A nanobody against a quercetin dioxygenase-like cupin family protein

The target was a quercetin dioxygenase-like cupin family protein with this sequence: MQKLSLDAKAREHLERAAASSTGRSAETLYGGHEHALRQTLIALRAGTTLSEHENPGEATVLVLRGRVRLRSGEESWEGMAGDLLLVPPARHSLEALEDAATLLTVVKAG

The starting binder was this nanobody, numbered sequentially rather than by an antibody scheme: QVQLVETGGGLVQAGGSLRLSCAASGSTSGIYDMGWFRQAPGKEREFVATIRWSDGSTYYADSVKGRFTISRDNGKNMVYLQMHSLKPEDTAIYYCAAEVIDLNYINPYHIYWGQGTQVTVSS

The predicted pose of the binder on its target:
Amino acid sequence: MQKLSLDAKAREHLERAAASSTGRSAETLYGGHEHALRQTLIALRAGTTLSEHENPGEATVLVLRGRVRLRSGEESWEGMAGDLLLVPPARHSLEALEDAATLLTVVKAG
Amino acid sequence: QVQLVETGGGLVQAGGSLRLSCAASGSTSGIYDMGWFRQAPGKEREFVATIRWSDGSTYYADSVKGRFTISRDNGKNMVYLQMHSLKPEDTAIYYCAAEVIDLNYINPYHIYWGQGTQVTVSS
């Protein structure tokens, strides 16, 4: 597969997230053991929060649709479509303030 | 948690064949792919082969392409590495690896490793 439409993927997964009992839908668009790079499209229904996790290392969140809040400790940043959130090296959470689609990018060490 | 158990390693003559197996158990929902890495003495662990869980697509390191085949058992969390035309350079500890995607977390990628199985290819 040589080209993907993030707009089409965002639309598809936003529809799935709205119908989901968890309010989530995602698809890993690039990844696997043969690669260091990971890219996952994540759609969240408004009000859905992804749990805090241990430090992900090098990661960014590109907001494709809607609005989200990235929280780390007592700090938070809101992002809307077109914003790139630089994920801090500390524990954090992501909340959808509206129905939102994001592209998570992670480089795996090892 | 995912537990991986490798079997099938051993001693084989150059030109020979071996089949490695890896069984995954535990919390195996969300497996994205399963595959094999290897580590020779004094060298860094290197990618060998992987199979994507969604569509069965396979990927190989150049050094094993055409000689090794990765496959999986439908309906089971089993993956196999069929190795043919083995060379002394293939001597290494072979590790099974599974990447699991858990969407409850911002960083959803979790890689689990087996304890390894020794493959020794004599000249």

All structures described here, and every gain, loss or lack of change, are computational estimates rather than measurements.

Trial 1 made two swaps in the binder's CDR3 loop, E99→K and Y105→H, and came out far behind the starting design in the prediction. E99 had formed a salt bridge with target R38, while Y105 had rested against target S51 and H53. The variant could not be placed reliably on the target. Putting a positive lysine beside an arginine was a likely cause, although the histidine may have contributed.

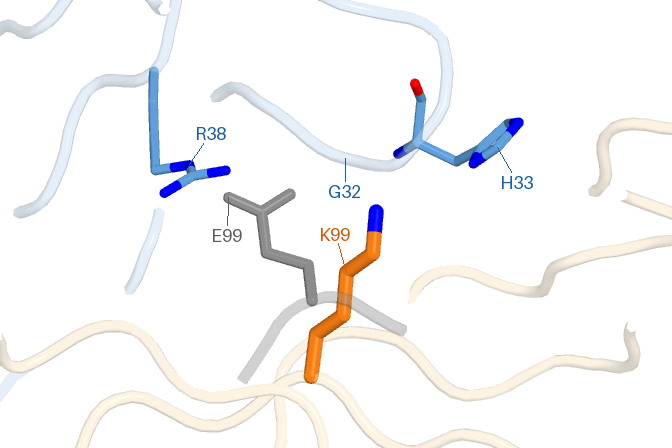
The E99→K swap near target G32, H33 and R38, with the old side chain gray, the new one orange and target residues blue. The close-ups each come from a single predicted structure, whose polar contacts are dashed; a bond that most other predictions lack is treated as absent in the text.

Trial 2 combined I101→T with Y109→R, and predicted affinity was much lower. I101 had only grazed target T28, but Y109 had lain against target R38, V106 and K108 and hydrogen-bonded to T40. No dependable pose emerged. An arginine between two positive target residues, in place of a well-seated ring, seemed the more damaging change.

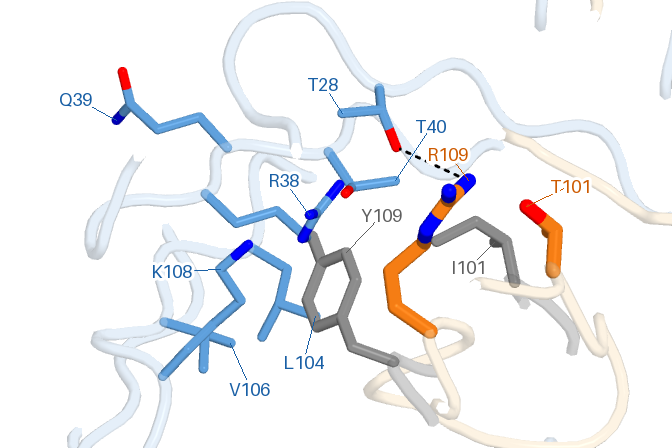
Y109→R and I101→T with target T28, R38, T40, V106 and K108.

In trial 3, R52→Y and N104→K gave a design inferior by the score. R52, in CDR2, had made a salt bridge with target E34 and a hydrogen bond to the backbone of target G31. N104 had hydrogen-bonded to target R24 and, backbone to backbone, to target S51. The new contacts were uncertain, but tyrosine could not have supplied the charge that complemented E34.

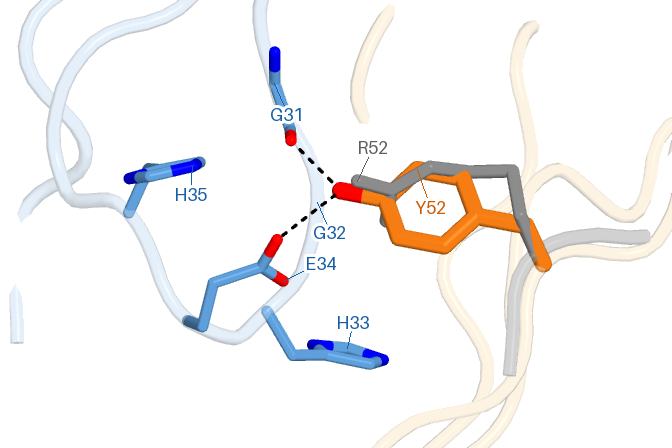
R52→Y beside target residues G31 to H35.

Trial 4 made the single CDR1 swap Y32→W, which came out behind in the prediction. The tyrosine had fitted against target T28, G31 and G32. Glycines let a neighboring ring approach the backbone closely, and the larger indole may not have suited that fit, though the modelled complex was too uncertain to show it.

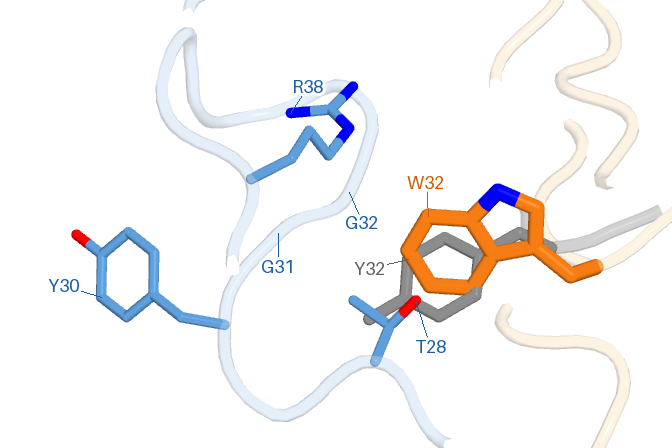
Y32→W with target T28, Y30, G31, G32 and R38.

Trial 5 introduced R52→K and Y59→K, and predicted affinity was lower. Both original residues had met target E34, the arginine through its charge and the tyrosine through packing. Two lysines might have seemed a good match for a glutamate, yet no clear binding mode appeared. Charge alone probably could not replace the flat, hydrogen-bonding guanidinium group, the ring, or both. The starting design remained the running best.

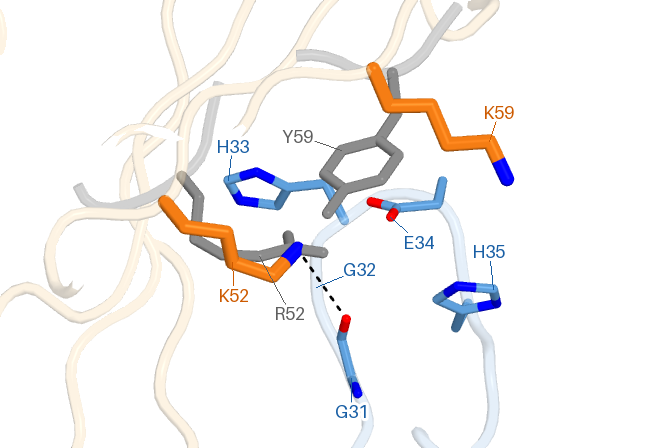
R52→K and Y59→K around target G31, H33 and E34.

Trial 6, I111→D in CDR3, came out ahead in the prediction. Isoleucine had merely leaned on target K108, whereas aspartate formed a salt bridge with it, and binder E99 now reached the same lysine. Binder L103 gained a backbone hydrogen bond to target R24 and Y109 met target L104, while binder A97 lost its bond to target H33. An extra acid apparently suited this basic patch, and the design became the running best.

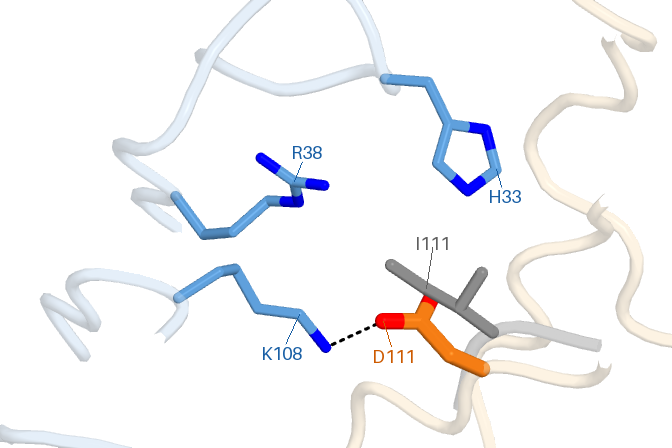
I111→D with target H33, R38 and K108.

Trial 7 made the swap D33→N and was about level with the running best by the score. Asparagine kept the hydrogen bonds to the backbone and side chain of target H33 and removed a negative charge near target E34. Binder T50 gained a hydrogen bond to that histidine, but some packing against target G31, G32 and R38 disappeared. These effects may have cancelled, and the swap was not kept.

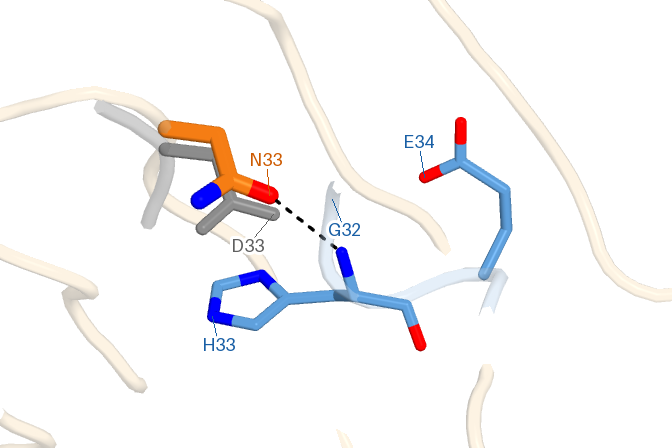
D33→N beside target G32, H33 and E34.

Trial 8 paired D33→Y with D111→T and proved far inferior by the score. Threonine gave up the salt bridge to target K108, and tyrosine put a large ring where a short side chain had hydrogen-bonded to target H33. Either could have been costly, and there was no trustworthy pose to help distinguish them.

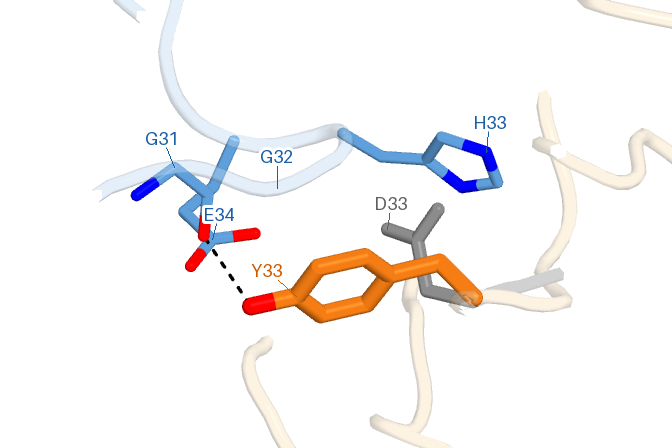
D33→Y beside target residues G31 to E34.

In trial 9, Y105→E left predicted affinity essentially unchanged. The tyrosine had lain against target H53, while glutamate only brushed target L50 and S51. Elsewhere, binder I101 and N107 picked up contacts with target T28 and E52, respectively, and L103 lost its bond to target R24. The ring at 105 thus seemed dispensable, but the running best stayed as it was.

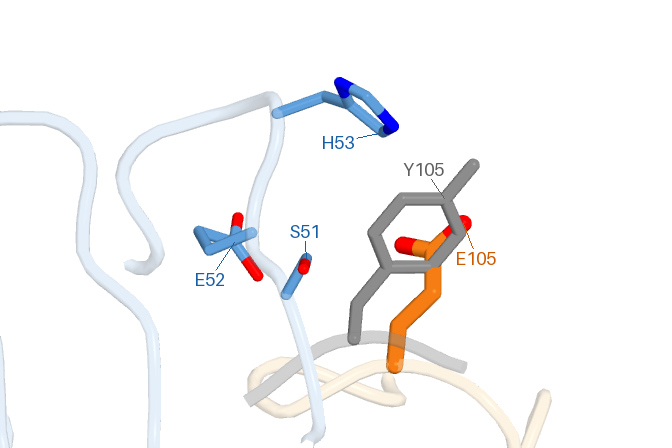
Y105→E with target S51, E52 and H53.

Trial 10 combined Y105→N with I106→F and was superior by the score. N105 kept contact with target H53 and added a hydrogen bond to it. I106 had touched target H92 and L94, and phenylalanine extended that reach to target V61, V87 and L104 while preserving the backbone bond to target S51. Binder I101 and L103 gained packing, although E99 lost some against target R38 and N104 lost its bond to target R24. Fuller occupation of a hydrophobic pocket was a plausible explanation, but neither swap was tested alone. Both were carried forward.

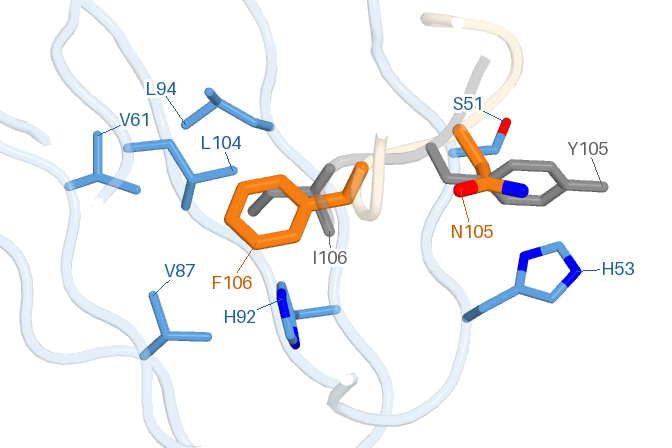
I106→F and Y105→N among target H53, V61, V87, H92, L94 and L104.

With D33→H and R52→K, trial 11 came out far behind in the prediction. Both swaps altered residues that had held the target loop from G31 to E34, and the variant found no convincing placement. Histidine is bulkier than aspartate and lysine offers fewer hydrogen-bond donors than arginine, so the pair may have disrupted a closely fitted polar network.

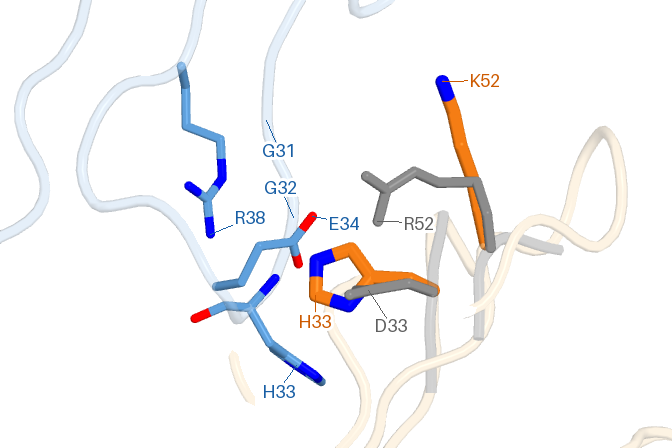
D33→H and R52→K with target G31, H33, E34 and R38.

Trial 12 joined D33→H to Y109→N, and predicted affinity was far lower. Y109 had spanned target R38, T40, L104 and V106, with a hydrogen bond to T40. Asparagine was probably too short to do the same, and the new histidine may also have crowded target H33. The variant's geometry remained unresolved.

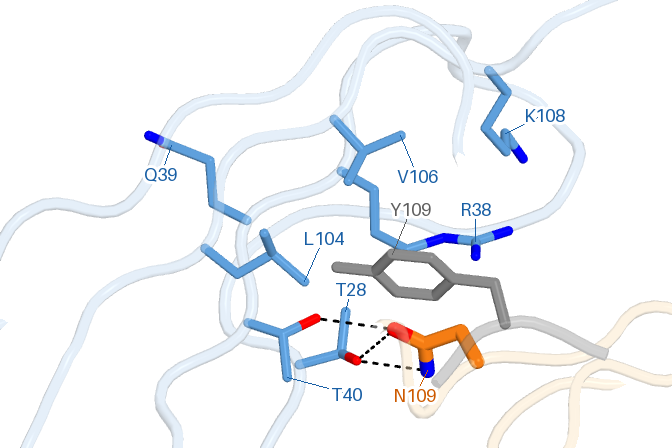
Y109→N with target R38, T40, L104, V106 and K108.

Trial 13 made the swaps L103→M and Y109→I and was markedly inferior by the score. Methionine behaved much like leucine, keeping the contacts with target R24 and A26 and exchanging target I42 for S25. Isoleucine at 109, however, touched only target R38, having lost T40, L104 and V106. Binder I101 and N107 also lost packing, while D111 gained a hydrogen bond to target H33. The pattern pointed to the missing tyrosine ring and hydroxyl as the main cost.

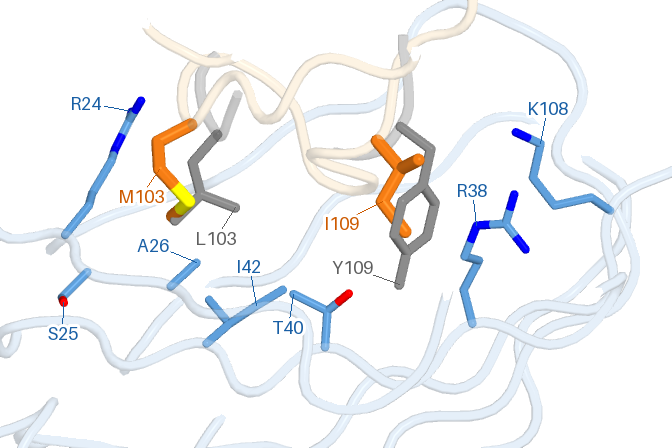
L103→M and Y109→I with target R24, A26, R38, T40 and I42.

Trial 14 brought together Y32→H and N104→K, and predicted affinity was higher. The smaller ring at 32 stayed against target T28 and made a hydrogen bond to the backbone of target G31. N104 had by then only skimmed target R24, whereas K104 bonded to target S51 through its own backbone, suggesting an effect on loop shape more than on charge pairing. Packing shifted elsewhere too, with binder F106 trading target L104 for L70. The two swaps' shares could not be separated, and both entered the running best.

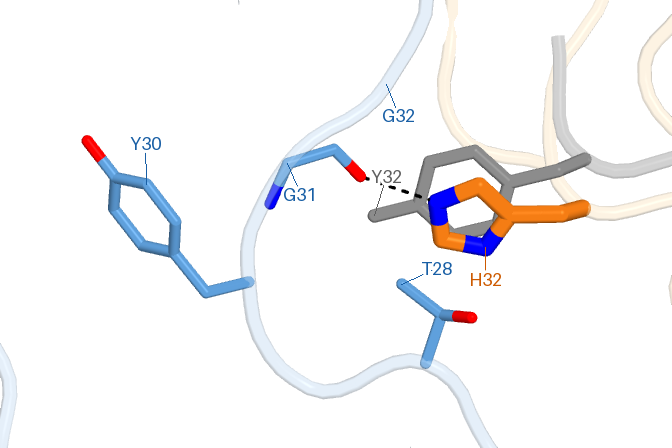
Y32→H beside target T28, Y30, G31 and G32.

In trial 15, H32→Q and F106→K came out far behind in the prediction. F106 had been surrounded by target N55, V61, L70, V87, H92 and L94, a largely nonpolar setting in which a charged lysine would be costly to bury. Glutamine also removed the ring that had rested on target T28. With no reliable structure for the variant, both explanations remained inferences.

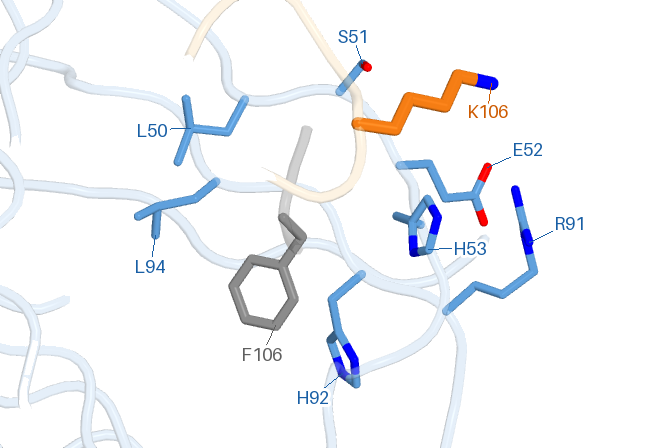
F106→K laid onto the earlier design's pose, with target L50, S51, H53, H92 and L94.

Trial 16 combined D33→N with I101→L and was far inferior by the score. N33 preserved the bonds to target H33, and binder T50 again added one. I101 had scarcely reached target A26 and T28, while leucine pressed against target A26, E27 and T40. Since D33→N alone had been neutral in an earlier design, suspicion fell on the leucine, although the contacts did not explain so large a loss.

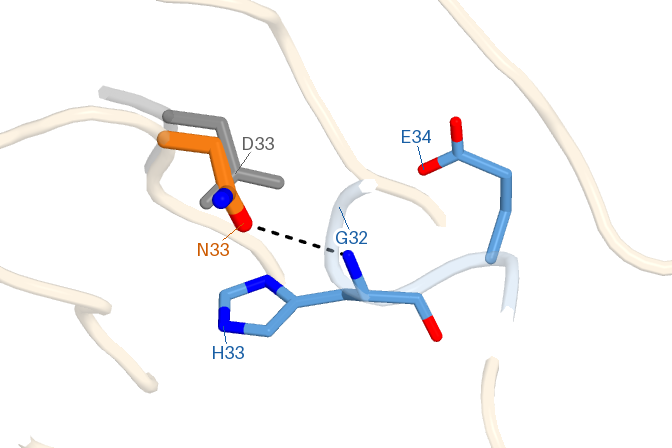
D33→N with target G32, H33 and E34.

Trial 17 paired D33→N with S54→K and came out ahead in the prediction. S54, in CDR2, had made no steady contact, but lysine reached target E27 and formed a salt bridge, despite lying near the positive target residues K9 and R16. N33 held target H33 as before, joined by a hydrogen bond from binder T50, and placed no charge against target E34. The earlier neutrality of D33→N suggested that the new bridge drove the gain, though the swaps may have cooperated. Both were kept.

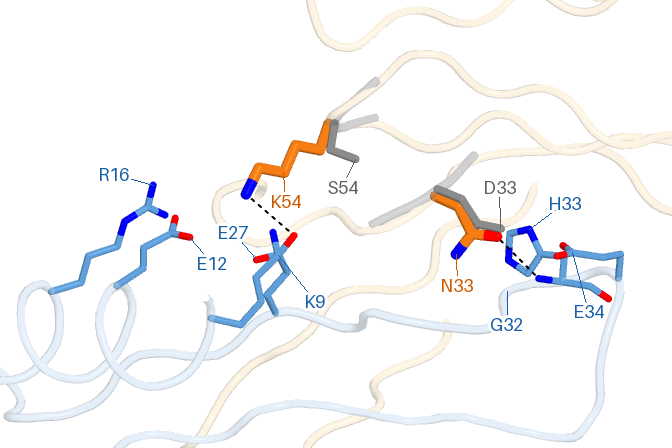
D33→N and S54→K with target K9, R16, E27, H33 and E34.

Trial 18 introduced G35→R and Y59→H, and predicted affinity was much lower. G35 had sat just within reach of target H33, and Y59 had lain against target E34. The variant had no well-defined pose. A long arginine may have filled the space needed by the target's histidine, and the smaller ring at 59 may have covered E34 less well. Neither swap was kept.

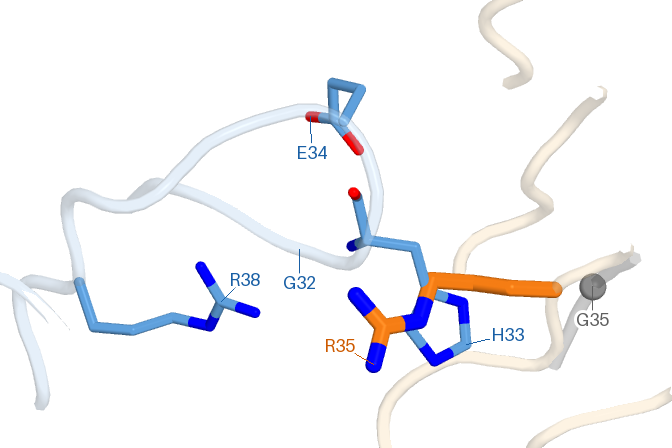
G35→R laid onto the earlier design's pose, with target G32, H33, E34 and R38.

The best design overall was that of trial 17, carrying Y32→H, D33→N, S54→K, N104→K, Y105→N, I106→F and I111→D. It came out far ahead of the starting design in the prediction, with a confidently modelled interface.

Its sequence was: QVQLVETGGGLVQAGGSLRLSCAASGSTSGIHNMGWFRQAPGKEREFVATIRWKDGSTYYADSVKGRFTISRDNGKNMVYLQMHSLKPEDTAIYYCAAEVIDLKNFNPYHDYWGQGTQVTVSS

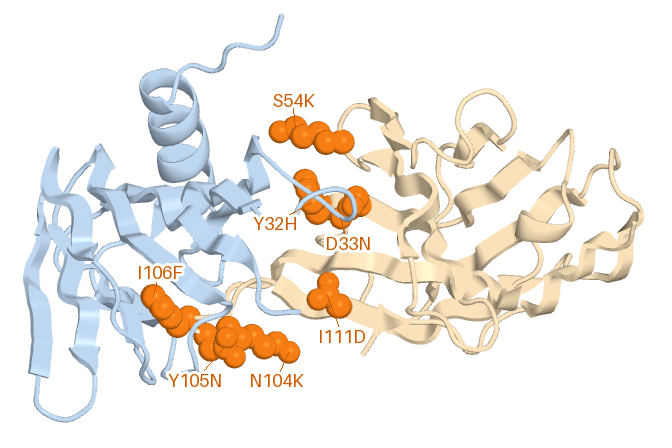
The whole final complex, with the target pale blue, the binder pale orange and the side chains that differ from the start as orange spheres.

Against this target, the predictions favored two aromatic anchors in the binder's CDR3: phenylalanine at 106 in the pocket lined by target V61, L70, V87 and L94, and tyrosine at 109, with its broad packing and hydrogen bond to target T40. They also favored acids at 99 and 111 facing target R38 and K108, with D111 the only gain traced to a single swap. Backbone hydrogen bonds from binder 103, 104 and 106 tied the loop to target R24 and S51, while position 105 accepted polar replacements.

Around the target loop from G31 to E34, the preferred binder had a compact ring at 32, asparagine or aspartate at 33, glycine at 35, arginine at 52 and tyrosine at 59, with its F37, F47 and T50 enclosing target H33. A lysine at 54 added a bridge to target E27. The changes to avoid, mostly inferred from paired swaps, were added bulk at 32, 33 or 35, positive charge at 99, 106 or 109, and replacement of R52, I101 or Y109, since even the lightly engaged I101 was changed only in designs with much lower predicted affinity.